# Nanobody edits against a Kitasatospora LuxR-related regulator

The starting design was a nanobody (VHH) that found no reliable placement on its target, a LuxR C-terminal-related transcriptional regulator from Kitasatospora. All structures and binding effects here came from computation, not measurement.

Target sequence: MPDGKNDHSLVDKAGAAMSMVYPNRIGLDEHQVKVLALLATGMTLSQAATVLKHSVQTVTYTVRRLVARFEIKGDRAQLIHEAYCAGVITPRAPLHAPPADITPRRREVLRMVASGQSYSAIAQCLQISVDSVLSHVEALRRDLGARSRVELVSAAWSHRLLGPGDGPWQPASSVWRPSATTTR

Starting nanobody: QVQLQESGGGLVQAGGSLRLSCAVSGSSFDLVYFGWYRQAPGKQREFVASISWSGSTYYRDSVKGRFTISRDNAKNTVYLQMNSLKPEDTAVYYCNAEDIFALIRGSEYGYWGQGTQVTVSS

Modelled complex:
Amino acid sequence: MPDGKNDHSLVDKAGAAMSMVYPNRIGLDEHQVKVLALLATGMTLSQAATVLKHSVQTVTYTVRRLVARFEIKGDRAQLIHEAYCAGVITPRAPLHAPPADITPRRREVLRMVASGQSYSAIAQCLQISVDSVLSHVEALRRDLGARSRVELVSAAWSHRLLGPGDGPWQPASSVWRPSATTTR
Amino acid sequence: QVQLQESGGGLVQAGGSLRLSCAVSGSSFDLVYFGWYRQAPGKQREFVASISWSGSTYYRDSVKGRFTISRDNAKNTVYLQMNSLKPEDTAVYYCNAEDIFALIRGSEYGYWGQGTQVTVSS
């Protein structure tokens, strides 16, 4: 039985339960963890470098190594989502009740953003226009008070709209969802 | 090492305004979130407003539209502008800051000021 093309990387792309089984992501050094924590606040690489008293080049190389270690495509929002999944950084406690009106479509868009999907890839997958994806993302940013894709992911974790069970995005008919009956 | 000092509290009539200040001393480069909390006698401390390093702001629903949090990085000061004050806003207001260790290891690495009294008379 082929495990599917995604099964070879199931361990590194699966949801939170799979991330908890792979502690090599937990073995990050202090510098790597500080970089992730600062970026999770929405800082640029330059801003994070200033806080850490390092060159931008040093922080840039740190991020490249983290992207390789998490085996992702380099999207910063995905990197931060994976860092939360691995327990390397802790979401801030929510300061208010979650927004009441996050539609199922917007939750799906949110999960795809956290998976590192481009807006055009989201549009193709959901069979909607790119303008519709942008509208959903703008509504999410407004509801969650986020100014960037990274801040959106962090706010979603704080409000429990994303969690360890929200692994790499897959279409609803995906072969690697054998026991999952609810998608977050 | 990090110290937070609130000022600007006082007695004000309902409908009035106050501006609270929180002066931050010590190493401020590691501080990534600032917030205001309040505590009325006999009640638990509650969140009022916060601002991130990137400028993103959050407010308790009951103060949204009346209160504004801001910061001045040059002065290392965080402000809470409070307009249209109500007797229900009467409380001791506390400034809070969180560093990157709070994001890694939990809130025990946060810092608190001593508080400033705000009293709104009807």

Numbering runs sequentially along each chain and follows no antibody scheme. Each candidate was made by editing the best nanobody so far, called the parent, and was ranked against it.

1. L103Y, in CDR3, ranked worse. The edit replaced an aliphatic side chain with a larger aromatic one bearing a hydroxyl. Neither version had a dependable pose, so no contact could account for the drop.

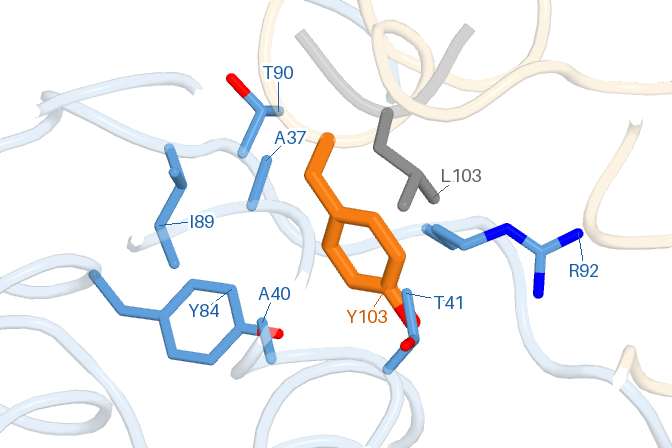
L103Y near target A37, I89 and T90, with the old side chain in gray, the new one in orange and target residues in blue. These views use one predicted model apiece and draw its polar contacts as dashes; the text counts only contacts that most of the models share.

2. S56G+E98T was predicted to diminish binding. It removed a hydroxyl from CDR2 and a negative charge from CDR3. The placement stayed uncertain, and the effects of the two edits could not be separated.

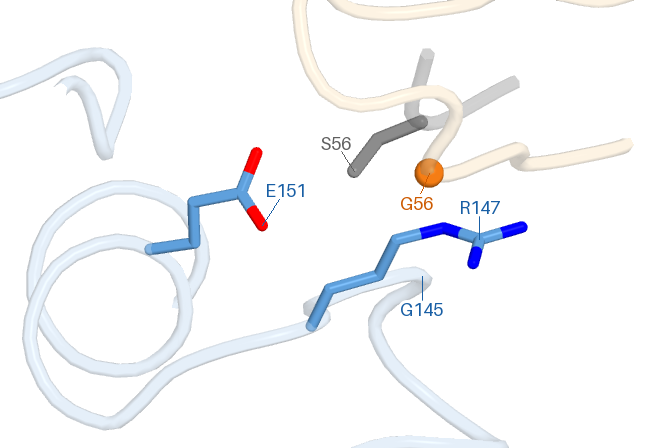
S56G with target G145, R147 and E151.

3. Y33T, in CDR1, ranked worse than the parent. An aromatic ring gave way to a small, branched polar group, with no trustworthy interface to examine before or after.

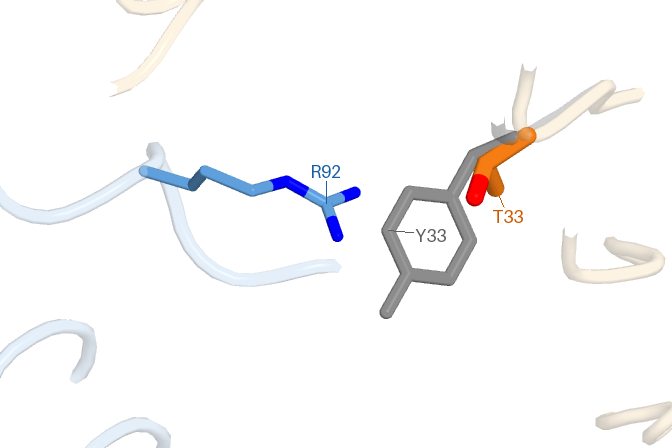
Y33T and target R92, with the old binder laid onto the new pose.

4. With S54R, predicted binding diminished. A long, positively charged side chain in place of this CDR2 serine left the nanobody's position unresolved.

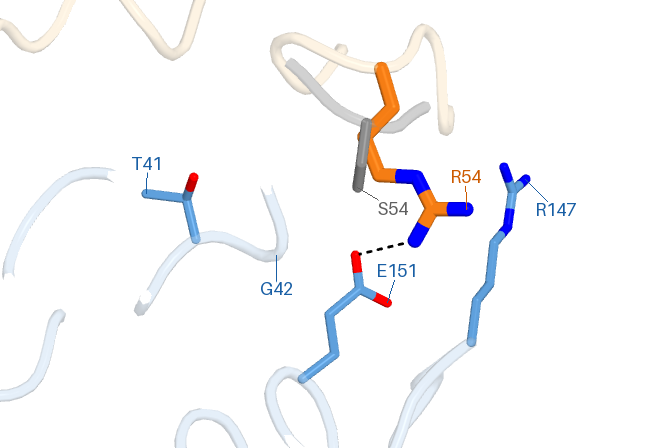
S54R with target T41, G42, R147 and E151.

5. S56R made the same exchange further along CDR2 and also ranked worse. Again there was no settled pose to explain why, and the starting design remained the parent.

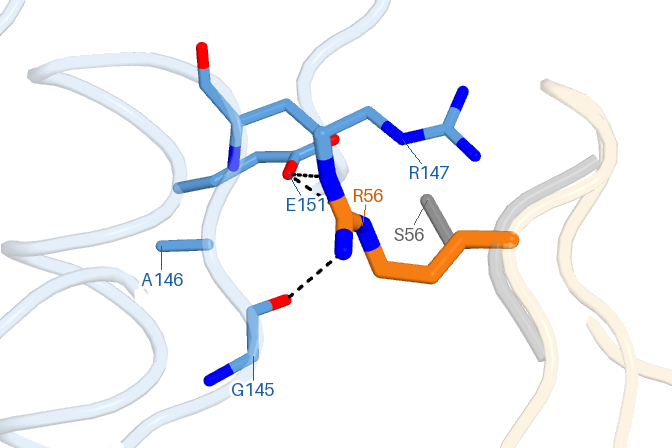
S56R near target G145, R147 and E151, with the old binder laid onto the new pose.

6. D30L, in CDR1, was predicted to boost binding greatly. The nanobody now took a defined pose, although L30 itself made no consistent contact with the target. Trading a carboxylate for a hydrophobic group may have removed an unfavorable charge or changed how the loop sat, but direct contacts did not explain the gain. This candidate became the parent.

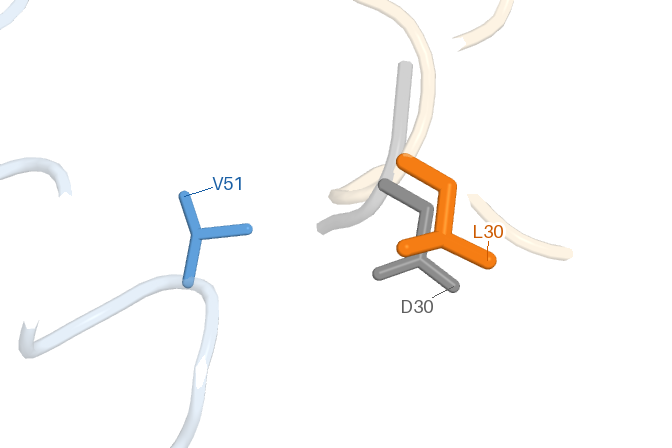
D30L with target V51.

7. Y58S+I100V ranked worse. In the parent, Y58 of CDR2 lay against target L95, H96, L144 and G145 and hydrogen-bonded to H96. Serine kept none of this, and the pose moved. In CDR3, V100 still met target A37 and L38 as isoleucine had. Losing the tyrosine was therefore the likelier cause, though neither edit was tried alone.

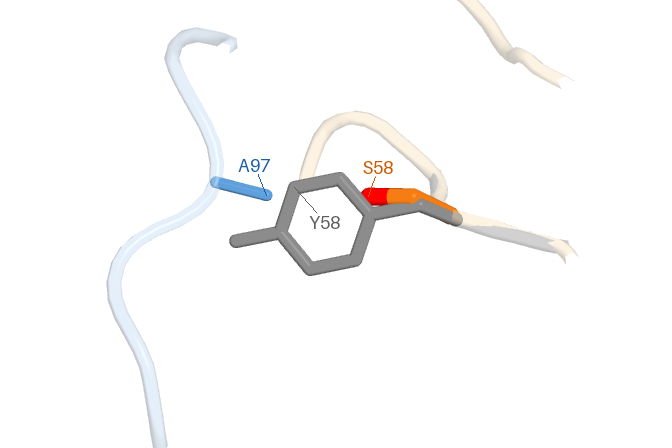
Y58S and target A97, with the old binder laid onto the new pose.

8. F101L, in CDR3, ranked better and was carried forward. F101 had only grazed target K34, and L101 had no lasting target contact. As the nanobody repositioned, however, its S54 backbone gained a hydrogen bond to target R147, its Y58 reached target H159, and its I104 settled against target K34. The benefit seemed indirect, with the smaller side chain perhaps letting other residues fit more closely.

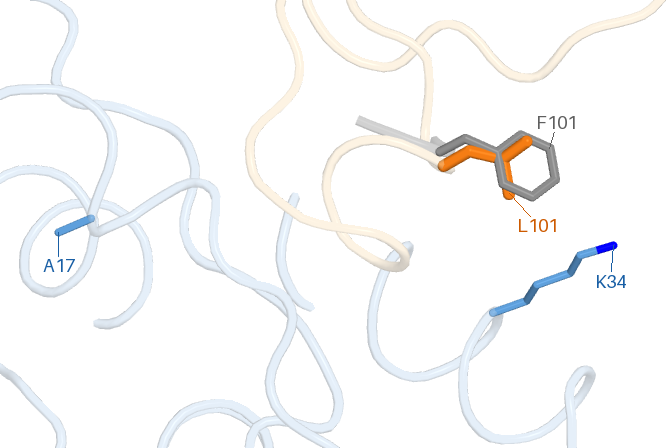
F101L with target A17 and K34.

9. L30T was predicted to diminish binding. In the current parent, L30 rested against target V51, a pairing of two nonpolar side chains. The shorter, more polar threonine lost that contact, and binder Y58 also parted from target H159. Together with the earlier aspartate, this suggested that position 30 favored a hydrophobic residue with enough reach.

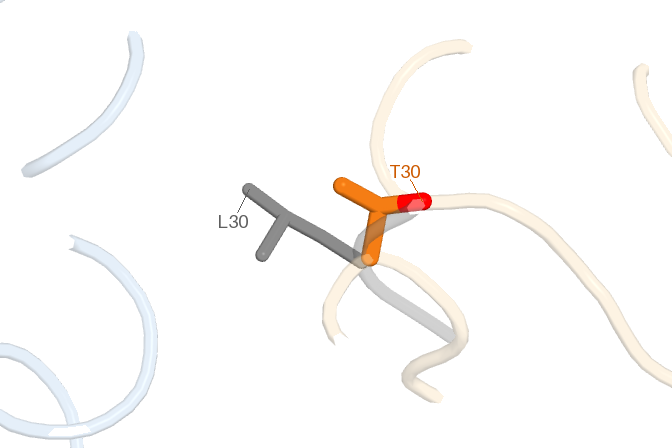
L30T, with the old binder laid onto the new pose and no target residue close enough to draw.

10. E98S ranked far worse. E98 in CDR3 had lain alongside target R92 and formed a salt bridge with it. Serine, short and uncharged, did neither, and the hydrogen bond from binder S50 to the same arginine disappeared too. The glutamate probably both paired with the positive charge and held the arginine in place for its other partners.

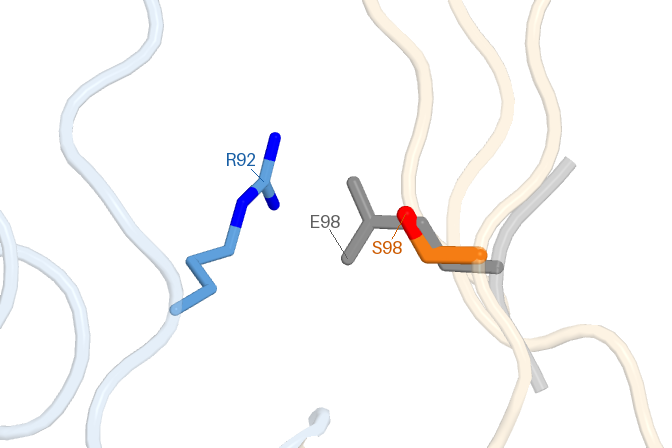
E98S with target R92.

11. For Y33K+E98M, predicted binding diminished sharply. The parent's Y33 had pressed against target T41 and R92, while its E98 supplied the salt bridge. The candidate had no reliable pose at all. Removing an acid and adding a lysine beside an arginine plausibly turned attraction into repulsion, although the share of each edit was unknown.

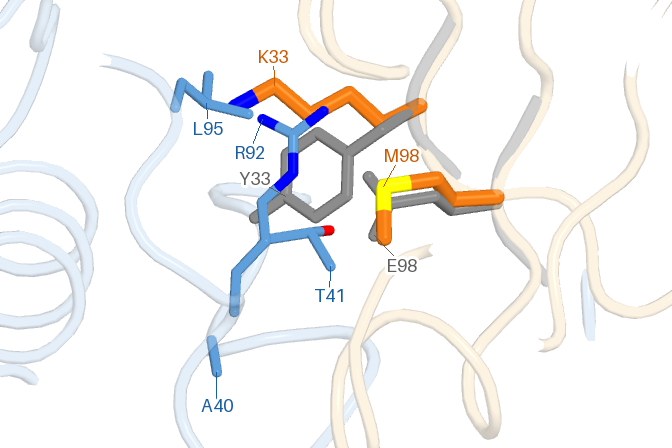
Y33K+E98M near target T41, R92 and L95, with the candidate laid onto the parent's pose.

12. V32L, which added one carbon in CDR1, ranked far worse. Valine had touched target T41, whereas leucine held no stable contact. In the altered pose, binder W53 packed against and hydrogen-bonded to that threonine. Meanwhile, target R92 lost its hydrogen bond from binder S50 and its packing with binder E98, and binder Y58 left target L95. Leucine apparently did not fit the original arrangement, and the new contacts did not make up for it.

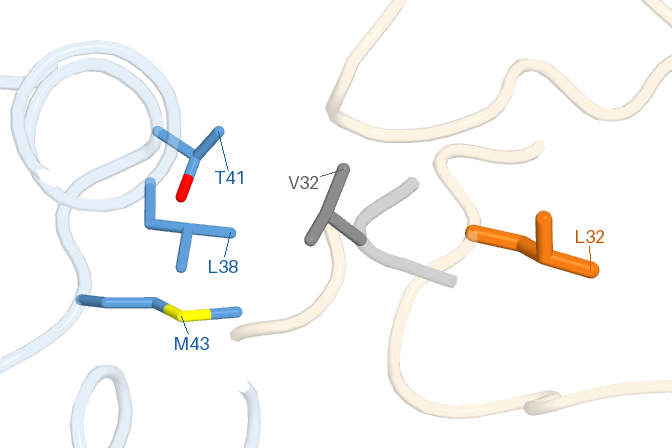
V32L with target L38, T41 and M43.

13. Y33G was predicted to diminish binding by a large margin. Without a side chain, the position lost its contacts with target T41 and R92. The nanobody shifted, its S50 no longer bonded to target R92, and its Y37 replaced Y58 against target L95. The tyrosine ring had likely provided a flat surface that supported the arginine.

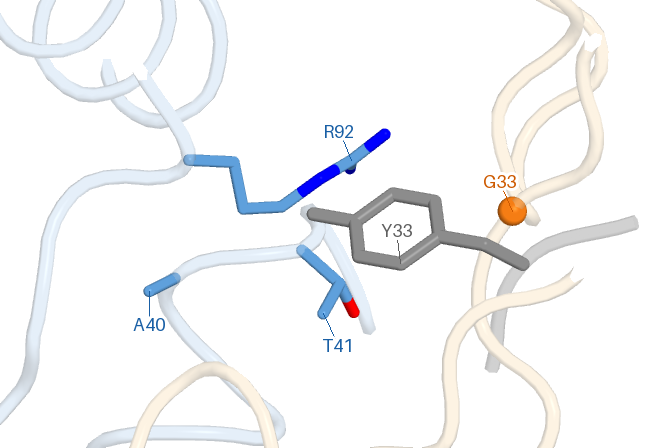
Y33G with target A40, T41 and R92.

14. E98D+I100F ranked worse. The shorter D98 kept the salt bridge to target R92 but no longer packed against it. F100 touched target K34 and L38, where isoleucine had touched A37 and L38. As the pose changed, binder L103 gained target P91, but binder Y33 lost target T41 and binder S50 lost its bond to target R92. Keeping the charge was not enough here, and the shorter acid, the bulkier ring or both could have been responsible.

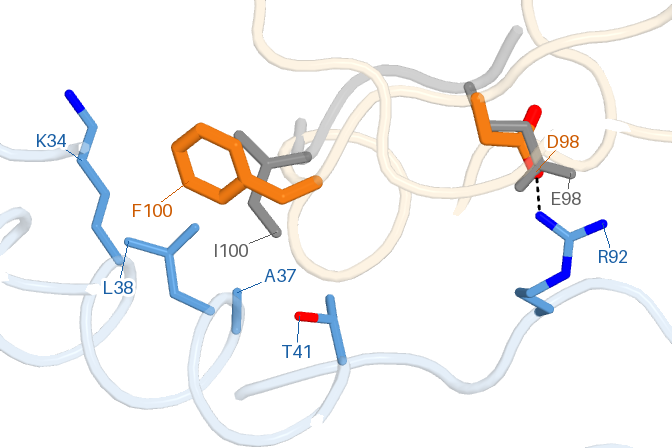
E98D+I100F with target K34, A37, L38, T41 and R92.

15. L103I+E108G, both in CDR3, was predicted to boost binding and became the parent. I103 kept the backbone-to-backbone hydrogen bond that leucine had made with target T90 and added packing against target A37 and I89. E108 had lacked a steady partner, while G108 just brushed target D7. The pose adjusted, costing binder S54 a hydrogen bond to target E151. Isoleucine's branching may have suited the nonpolar patch, and removing an acid near target D7 may have eased repulsion, but neither edit was isolated.

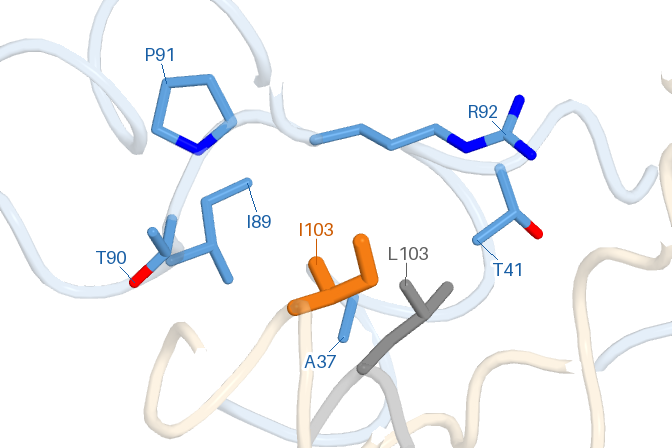
L103I with target A37, I89, T90 and P91.

16. F29S, in CDR1, ranked worse. Neither residue made a persistent target contact, and elsewhere binder Y58 exchanged target H159 for G145. The contacts gave no clear explanation, though the phenylalanine may have supported the loop from within the nanobody.

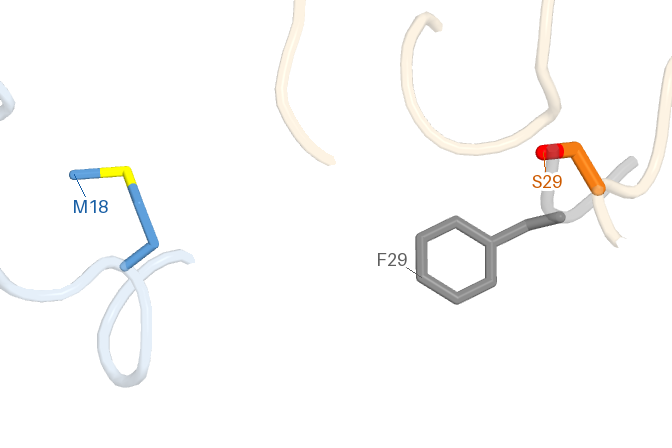
F29S with target M18.

17. Y33D ranked far worse. The ring that had lain against target T41 and R92 was gone, and the nanobody could no longer be placed with confidence. An acid might seem a natural partner for arginine, but this position appeared to need tyrosine's broad surface more than a charge.

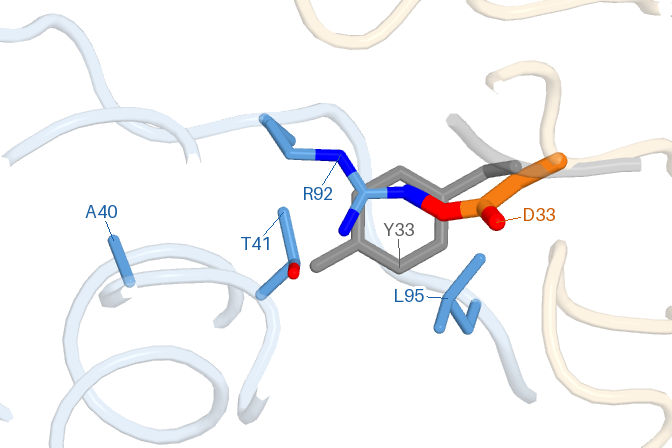
Y33D with target A40, T41, R92 and L95.

The best design was candidate 15, which carried D30L+F101L+L103I+E108G. It ranked far better than the start, and its interface was predicted with confidence.

Final nanobody: QVQLQESGGGLVQAGGSLRLSCAVSGSSFLLVYFGWYRQAPGKQREFVASISWSGSTYYRDSVKGRFTISRDNAKNTVYLQMNSLKPEDTAVYYCNAEDILAIIRGSGYGYWGQGTQVTVSS

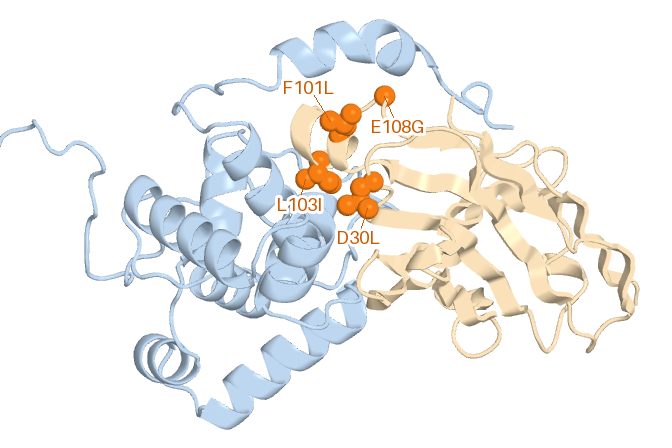
The whole final complex, with the target in pale blue, the binder in pale orange and side chains that differ from the start as orange spheres.

Above all, the predictions favored a binder that surrounded target R92. That took a long acidic side chain at binder position 98, a tyrosine ring at 33 and a small hydrogen-bonding serine at 50. Next to these, a compact valine at 32 suited target T41.

Nonpolar contacts flanked this center. In CDR3, aliphatic I100, I103 and I104 together covered target V33, K34, A37, L38 and I89, with the I103 backbone bonded to target T90. Binder L30 and W53 shared target V51, and the tryptophan also met target M43 and Q47. The large aromatic Y58 of CDR2 spanned target L95, H96, L144 and H159. Nearby, binder S54 and S56 hydrogen-bonded to target R147, and S56 also to target E151. Further contacts, from binder R45 and W112 to target P2, F47 to target L95 and Y109 to target L10, were never probed by edits.

The predictions most strongly disfavored replacing binder Y33 with glycine or a charged residue, removing the acid at 98, or enlarging V32 to leucine. They also went against polar or acidic residues at 30 and serine at 29, and probably against shrinking Y58. Leucine was favored over phenylalanine at 101 despite making no steady contact, so positions at the margin of the interface mattered as well.